# Designing a nanobody against the S23 ribosomal protein

A tyrosine near the end of a target helix marked this site, flanked by a short loop and the target's N-terminal segment. The starting nanobody reached this region and the C-terminal helix with its three binding loops, CDR1 to CDR3. All structures and binding effects described here were computed, not measured.

Target: MAGSYKDLIVWQRAIQMTLAVYKLSAAFPKDETYGLTSQIRRASVSVASNIAEGYGRGSRGEYRQFLGIARGSNCEVQTQLFIARELGYGTPGLQKDADDLSDQVGKMLHALLDKLNRPSTN

Starting nanobody: QLQLVESGGGLVQAGGSMRLSCAASRNIINFLLGWHRQAPGKQRELVAKIGPGLTIYADSVKGRFTISRDNTKNTVYLQMNSLKVEDTAVYYCAALDFDTLDEYWGQGTQVTVSS

Numbering runs sequentially along each chain, without an antibody scheme.

1. The first variant combined p.Pro52Gly in CDR2 with p.Phe98Leu in CDR3. Both original residues lay against target Tyr55, and the phenylalanine also met Gly58 and Tyr63. The modelled interaction got weaker, so the starting nanobody remained the working design. No reliable pose emerged to show which substitution was responsible.

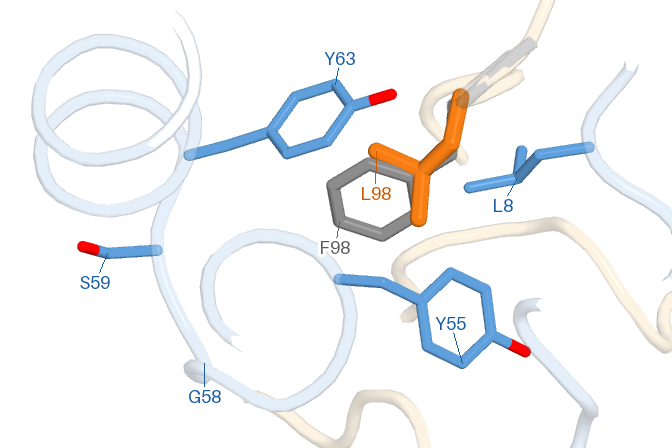
The p.Phe98Leu substitution near target Tyr55 and Tyr63, with the old side chain gray, the new one orange and target residues blue. The close-ups each come from a single predicted structure, whose polar contacts are dashed; the text follows the consensus of the predictions, so the two can differ.

2. In CDR3, p.Asp99Asn replaced an aspartate that touched target Leu8 and Ile9 and hydrogen-bonded to the Ile9 backbone. This was predicted to improve binding and was kept. Asparagine retained that bond and the Leu8 contact; a neutral amide may have been easier to bury here.

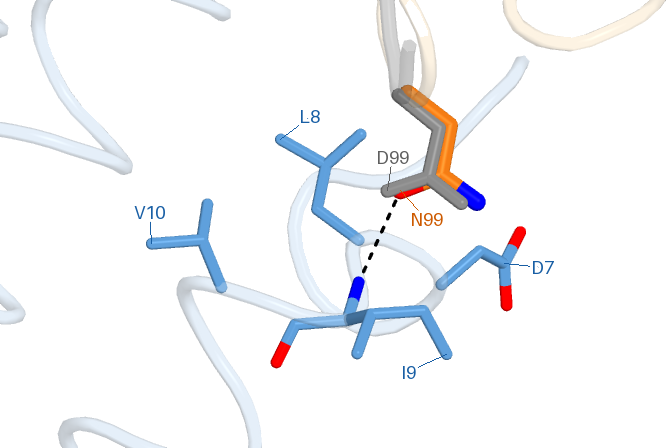
The p.Asp99Asn substitution beside target Leu8 and Ile9.

3. Next came p.Phe98Leu, p.Leu101Asp and p.Glu103Arg, all in CDR3. The phenylalanine had contacted both target tyrosines, the leucine had sat among target Tyr63, Leu112, Lys115 and Leu116, and the glutamate had hydrogen-bonded to Ser120. Predicted binding was greatly impaired, and the set was dropped. There was no dependable pose, though a carboxylate in the leucine's largely hydrophobic pocket was a plausible liability.

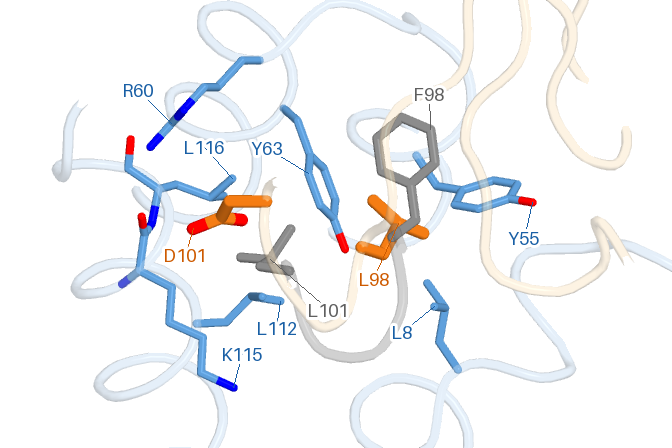
The p.Phe98Leu and p.Leu101Asp substitutions with target Tyr55, Tyr63, Leu112 and Leu116.

4. On its own, p.Leu101Trp replaced that same pocket leucine. The modelled interaction became much weaker, and leucine stayed. The complex could not be placed with confidence; the indole was probably too bulky for the space.

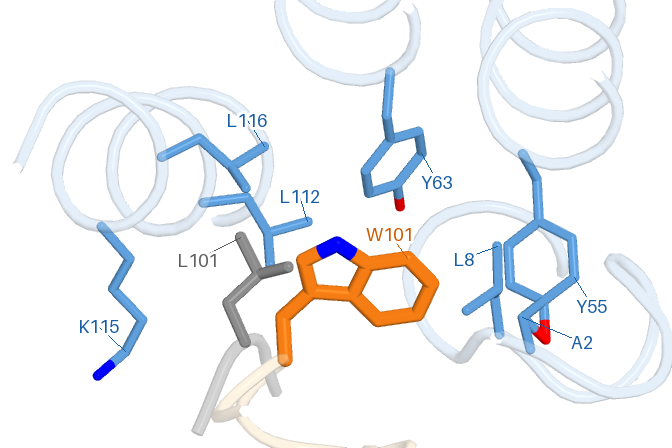
The p.Leu101Trp substitution with target Tyr63, Leu112, Lys115 and Leu116.

5. In CDR1, p.Leu32Glu changed a leucine that only grazed target Gly58 and Arg60. It was predicted to impair binding and was discarded. No convincing pose resulted, and the leucine's sparse contacts did not explain the loss.

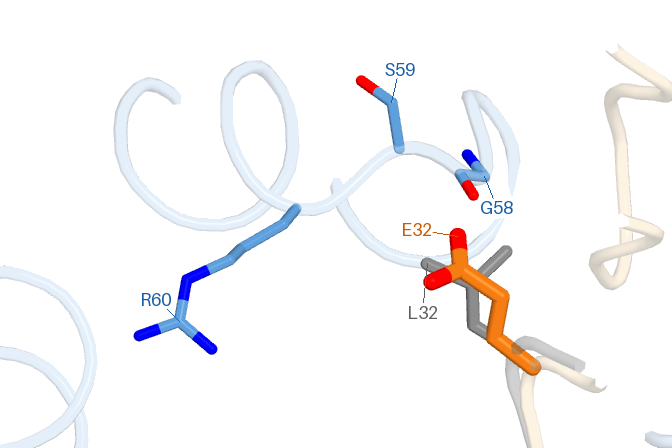
The p.Leu32Glu substitution near target Gly58, Ser59 and Arg60.

6. With p.Leu101Ile, the leucine between target Tyr63 and the C-terminal helix became its isomer. The modelled interaction got stronger, and isoleucine joined the working design. It touched the same target residues, so branching closer to the backbone may simply have given a better fit.

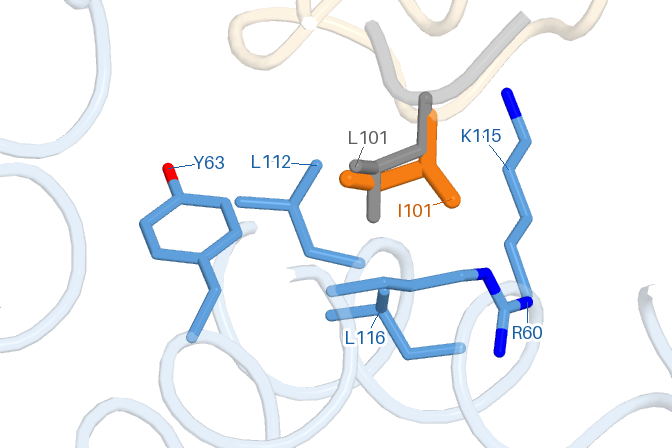
The p.Leu101Ile substitution among target Tyr63, Leu112, Lys115 and Leu116.

7. This variant carried p.Ile29Asn in CDR1, p.Leu54Ala in CDR2 and p.Phe98Leu. On the target, the isoleucine had covered Met1 to Gly3, the leucine Gly58 and Ser59, and the phenylalanine Tyr55, Gly58 and Tyr63. Predicted binding improved, and all three were carried forward. Binder Asn29 hydrogen-bonded to the target's Met1 backbone, Ala54 only brushed Gly58, and Leu98 held both tyrosines. Binder Leu32 also settled against target Ser59 and Arg60, suggesting that the smaller side chains together let the loops reseat.

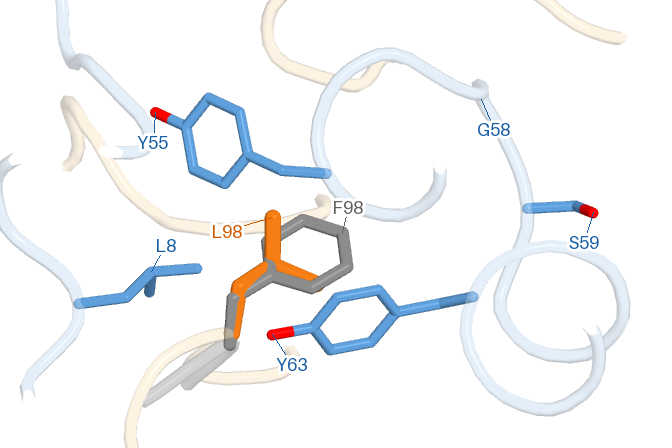
The p.Phe98Leu substitution with target Tyr55, Gly58 and Tyr63.

8. The substitutions p.Asn30Ile, p.Pro52Gly and p.Gly53Arg arrived together. The CDR1 asparagine had hydrogen-bonded to target Asp7, Tyr55 and the Ser4 backbone; in CDR2, the proline had rested on Tyr55 and the glycine had scarcely reached Gly56. A stronger modelled interaction made this the working design. Isoleucine lay against target Asp7 and Leu8, while binder Gly52 and Arg53 made backbone-to-backbone hydrogen bonds with Tyr55 and Gly56, respectively. The arginine also formed a salt bridge with target Glu53, despite the like charge of target Arg57 nearby. Glycine has the backbone NH that proline lacks, which may have enabled the pairing, although no substitution was isolated.

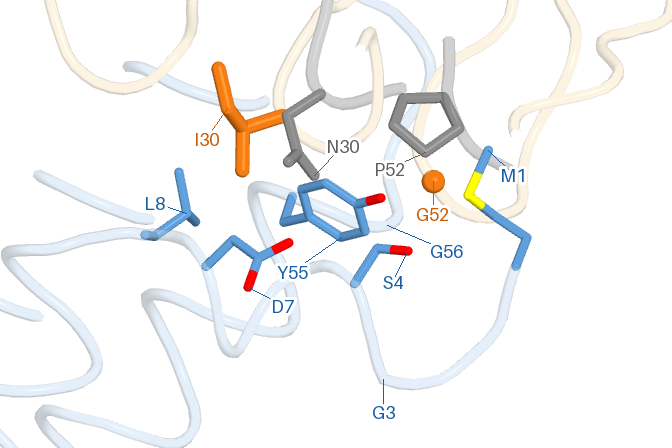
The p.Asn30Ile and p.Pro52Gly substitutions with target Asp7, Leu8, Tyr55 and Gly56.

9. In p.Asn29Val, the outgoing asparagine had touched target Ser4 and hydrogen-bonded to Asp7 and, through its backbone, to Tyr55. Predicted binding was essentially unchanged, so asparagine stayed. Valine kept the Ser4 and Tyr55 contacts, suggesting that the lost Asp7 bond contributed little overall.

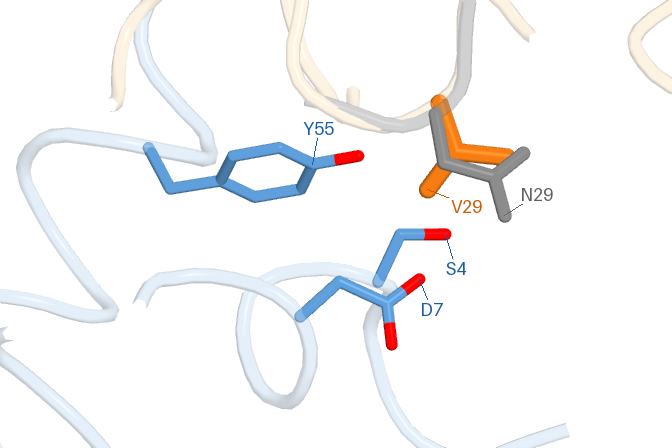
The p.Asn29Val substitution beside target Ser4, Asp7 and Tyr55.

10. CDR3 then received p.Leu98Ile and p.Glu103His. The leucine had spanned target Tyr55 and Tyr63, and the glutamate had contacted Ser120 and Asn122 in the target's tail. The pair was predicted to impair binding severely and was rejected. Without a trustworthy pose, altered branching could not be separated from loss of the acid as a cause.

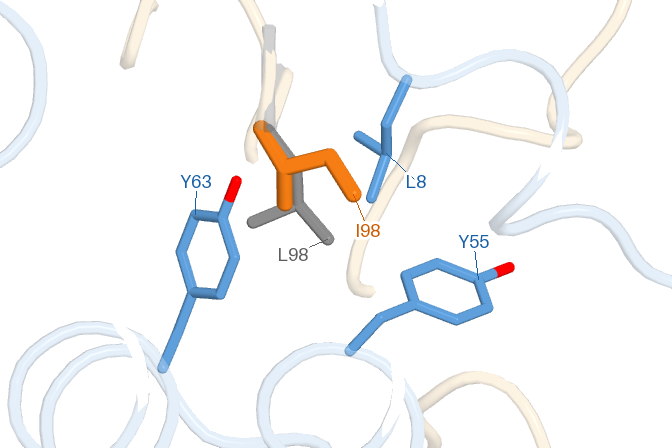
The p.Leu98Ile substitution near target Leu8, Tyr55 and Tyr63.

11. The reversion p.Asn99Asp removed an asparagine that now touched target Leu8 and Ile9 and bonded to the Asp7 and Ile9 backbones. The modelled interaction held about steady, and the working design was retained. Aspartate lost only the Asp7 bond. Asparagine's earlier advantage apparently depended on the surrounding design.

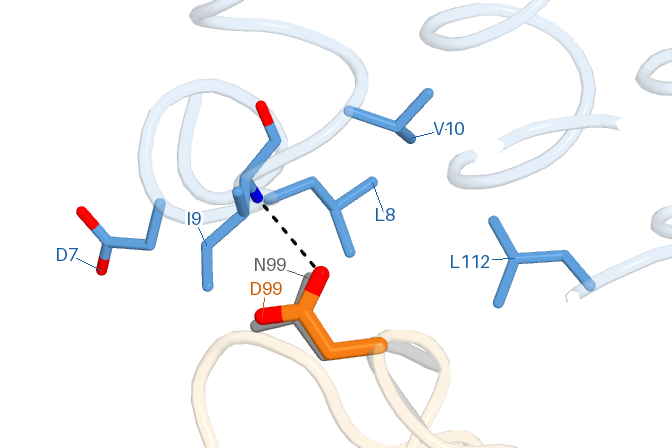
The p.Asn99Asp substitution alongside target Asp7, Leu8 and Ile9.

12. Another variant combined p.Lys49His, p.Ala54Thr and p.Leu98Tyr. In CDR2, the lysine had bonded to the target's Asn122 backbone, and the alanine had paired with the Gly56 backbone and touched Arg57; the leucine had contacted both target tyrosines. The modelled interaction got far weaker, and none was kept. The new tyrosine added contacts with target Leu8 and the Tyr55 backbone, but histidine and threonine made only glancing ones. The lost CDR2 hydrogen bonds may have outweighed any gain.

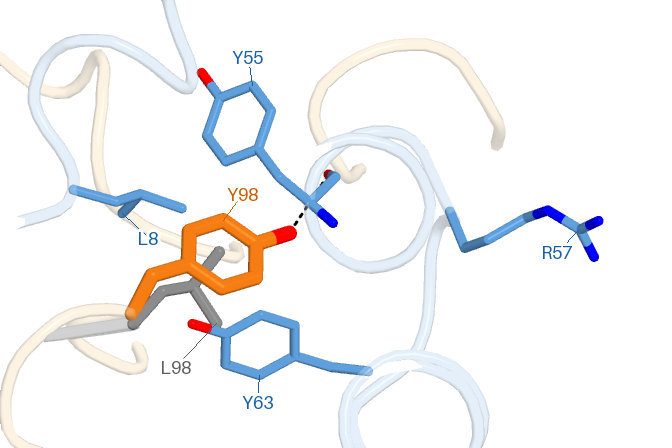
The p.Leu98Tyr substitution with target Leu8, Tyr55 and Tyr63.

13. The pair p.Leu98Arg and p.Glu103Leu again changed the residues facing the target's tyrosines and tail. Predicted binding fell sharply, leaving the working design as it was. The pose shifted, with the arginine skimming target Asp7 to Ile9 and the new leucine reaching Met1. Charge at a hydrophobic contact, loss of a polar partner for the tail, or both could have displaced it.

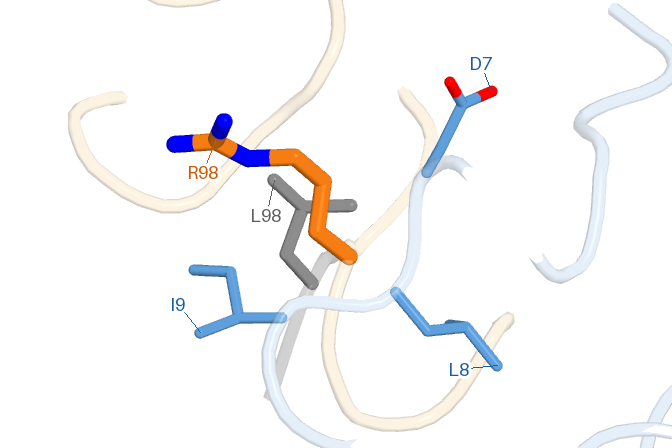
The p.Leu98Arg substitution near target Asp7, Leu8 and Ile9, with the old binder superimposed on the new pose.

14. Here p.Asn29Val returned alongside p.Glu103Asp. The asparagine had engaged target Ser4, Asp7 and Tyr55, and the glutamate Ser120 and Asn122. Together they were predicted to improve binding, and both substitutions were adopted. Valine lay against target Gly3 and Ser4, while the shorter acid hydrogen-bonded to Asn122 instead of Ser120. Since valine alone had been neutral, the gain probably came from aspartate, by itself or in concert with valine.

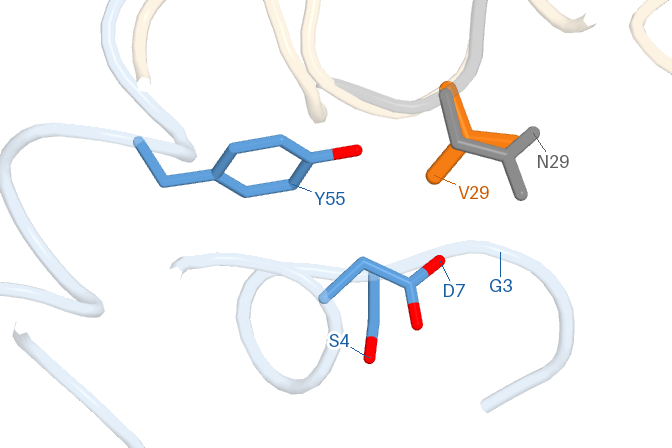
The p.Asn29Val substitution with target Gly3, Ser4, Asp7 and Tyr55.

15. The set p.Ile30Asn, p.Gly52Pro and p.Ile101Phe altered all three loops. The old residues had respectively touched target Asp7 and Leu8, paired with the Tyr55 backbone, and occupied the pocket beside Leu112. A much weaker modelled interaction ruled the variant out. No reliable pose was obtained, but phenylalanine may have crowded the pocket, as suspected for tryptophan.

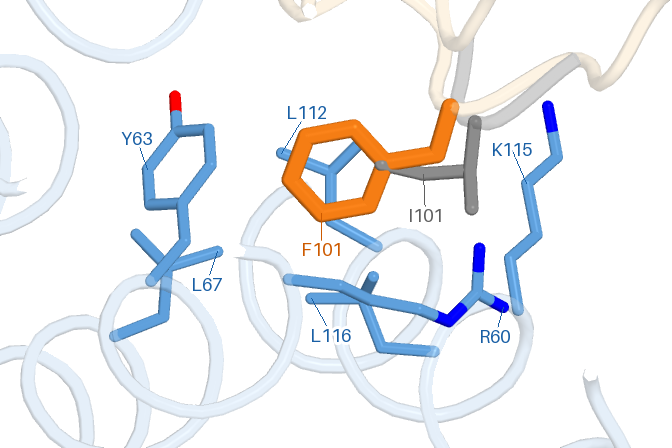
The p.Ile101Phe substitution with target Tyr63, Leu112, Lys115 and Leu116.

16. Next were p.Val29Thr, p.Gly52Pro and p.Arg53Gly. The valine had contacted target Gly3, Ser4 and Tyr55, while the glycine and arginine had paired with the Tyr55 and Gly56 backbones. Predicted binding was heavily impaired, and the variant was set aside. Threonine kept the Gly3 and Tyr55 contacts and proline rested on Tyr55, but binder positions 52 to 54 all lost their backbone pairing, a likely source of the decline.

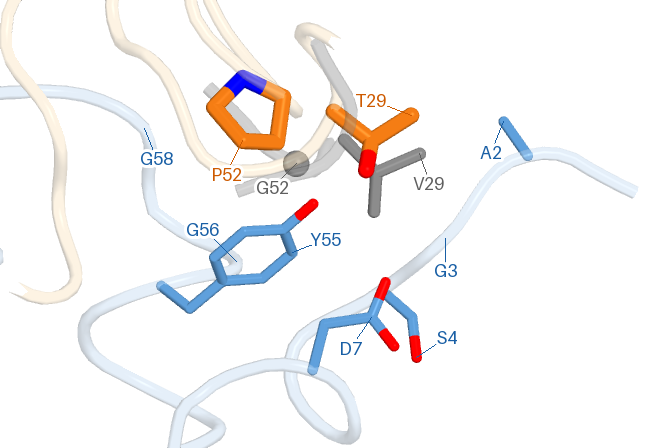
The p.Val29Thr and p.Gly52Pro substitutions near target Gly3, Ser4, Tyr55 and Gly56.

17. The reversions p.Ile30Asn and p.Gly52Pro replaced the isoleucine on target Asp7 and Leu8 and the glycine bonded to Tyr55. The modelled interaction got weaker, and neither was kept. Asparagine recovered its original hydrogen bonds, yet binder positions 29, 52 and 53 lost their backbone bonds to the target, which apparently mattered more. The larger loss in variant 15, which differed only by binder Phe101, implicated that ring as well.

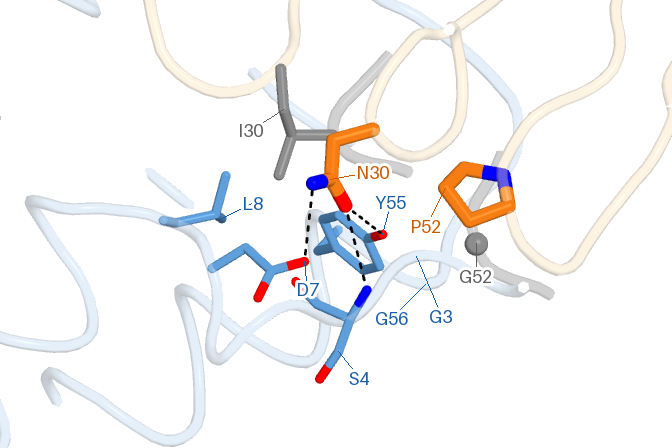
The p.Ile30Asn and p.Gly52Pro substitutions with target Ser4, Asp7, Tyr55 and Gly56.

The best design overall was variant 14, with a confidently modelled interface and far better predicted binding than the start.

Final nanobody: QLQLVESGGGLVQAGGSMRLSCAASRNIVIFLLGWHRQAPGKQRELVAKIGGRATIYADSVKGRFTISRDNTKNTVYLQMNSLKVEDTAVYYCAALDLNTIDDYWGQGTQVTVSS

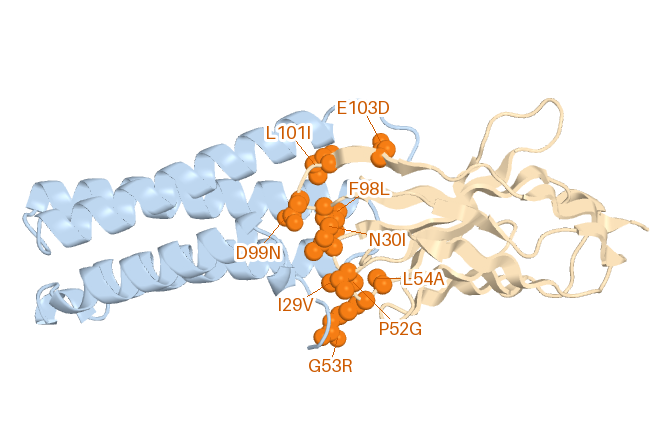
The whole final complex, with the target pale blue, the binder pale orange and side chains that differ from the start as orange spheres.

The predictions favored a binder that paired its CDR2 backbone with target Tyr55 and Gly56. Binder Gly52, Arg53 and Ala54 did this together, and every variant restoring Pro52 fared worse, though always with other substitutions. In CDR1, Ile30 accompanied that arrangement, and position 29 accepted valine or asparagine while its backbone bonded to target Tyr55. Binder Leu32, against the target's Gly58 to Arg60 loop, was preferred to glutamate.

In CDR3, the predictions favored medium-sized aliphatic side chains: Leu98 across target Tyr55 and Tyr63, and Ile101 among Tyr63, Leu112, Lys115 and Leu116. Short polar residues suited the flanks, with asparagine or aspartate at 99 bonding to the target's Ile9 backbone and aspartate at 103 engaging its terminal Asn122. The clearest thing to avoid was a large aromatic at 101. Aspartate there, isoleucine, tyrosine or arginine at 98, and nonacidic residues at 103 also accompanied large predicted losses, but were tested only in combinations.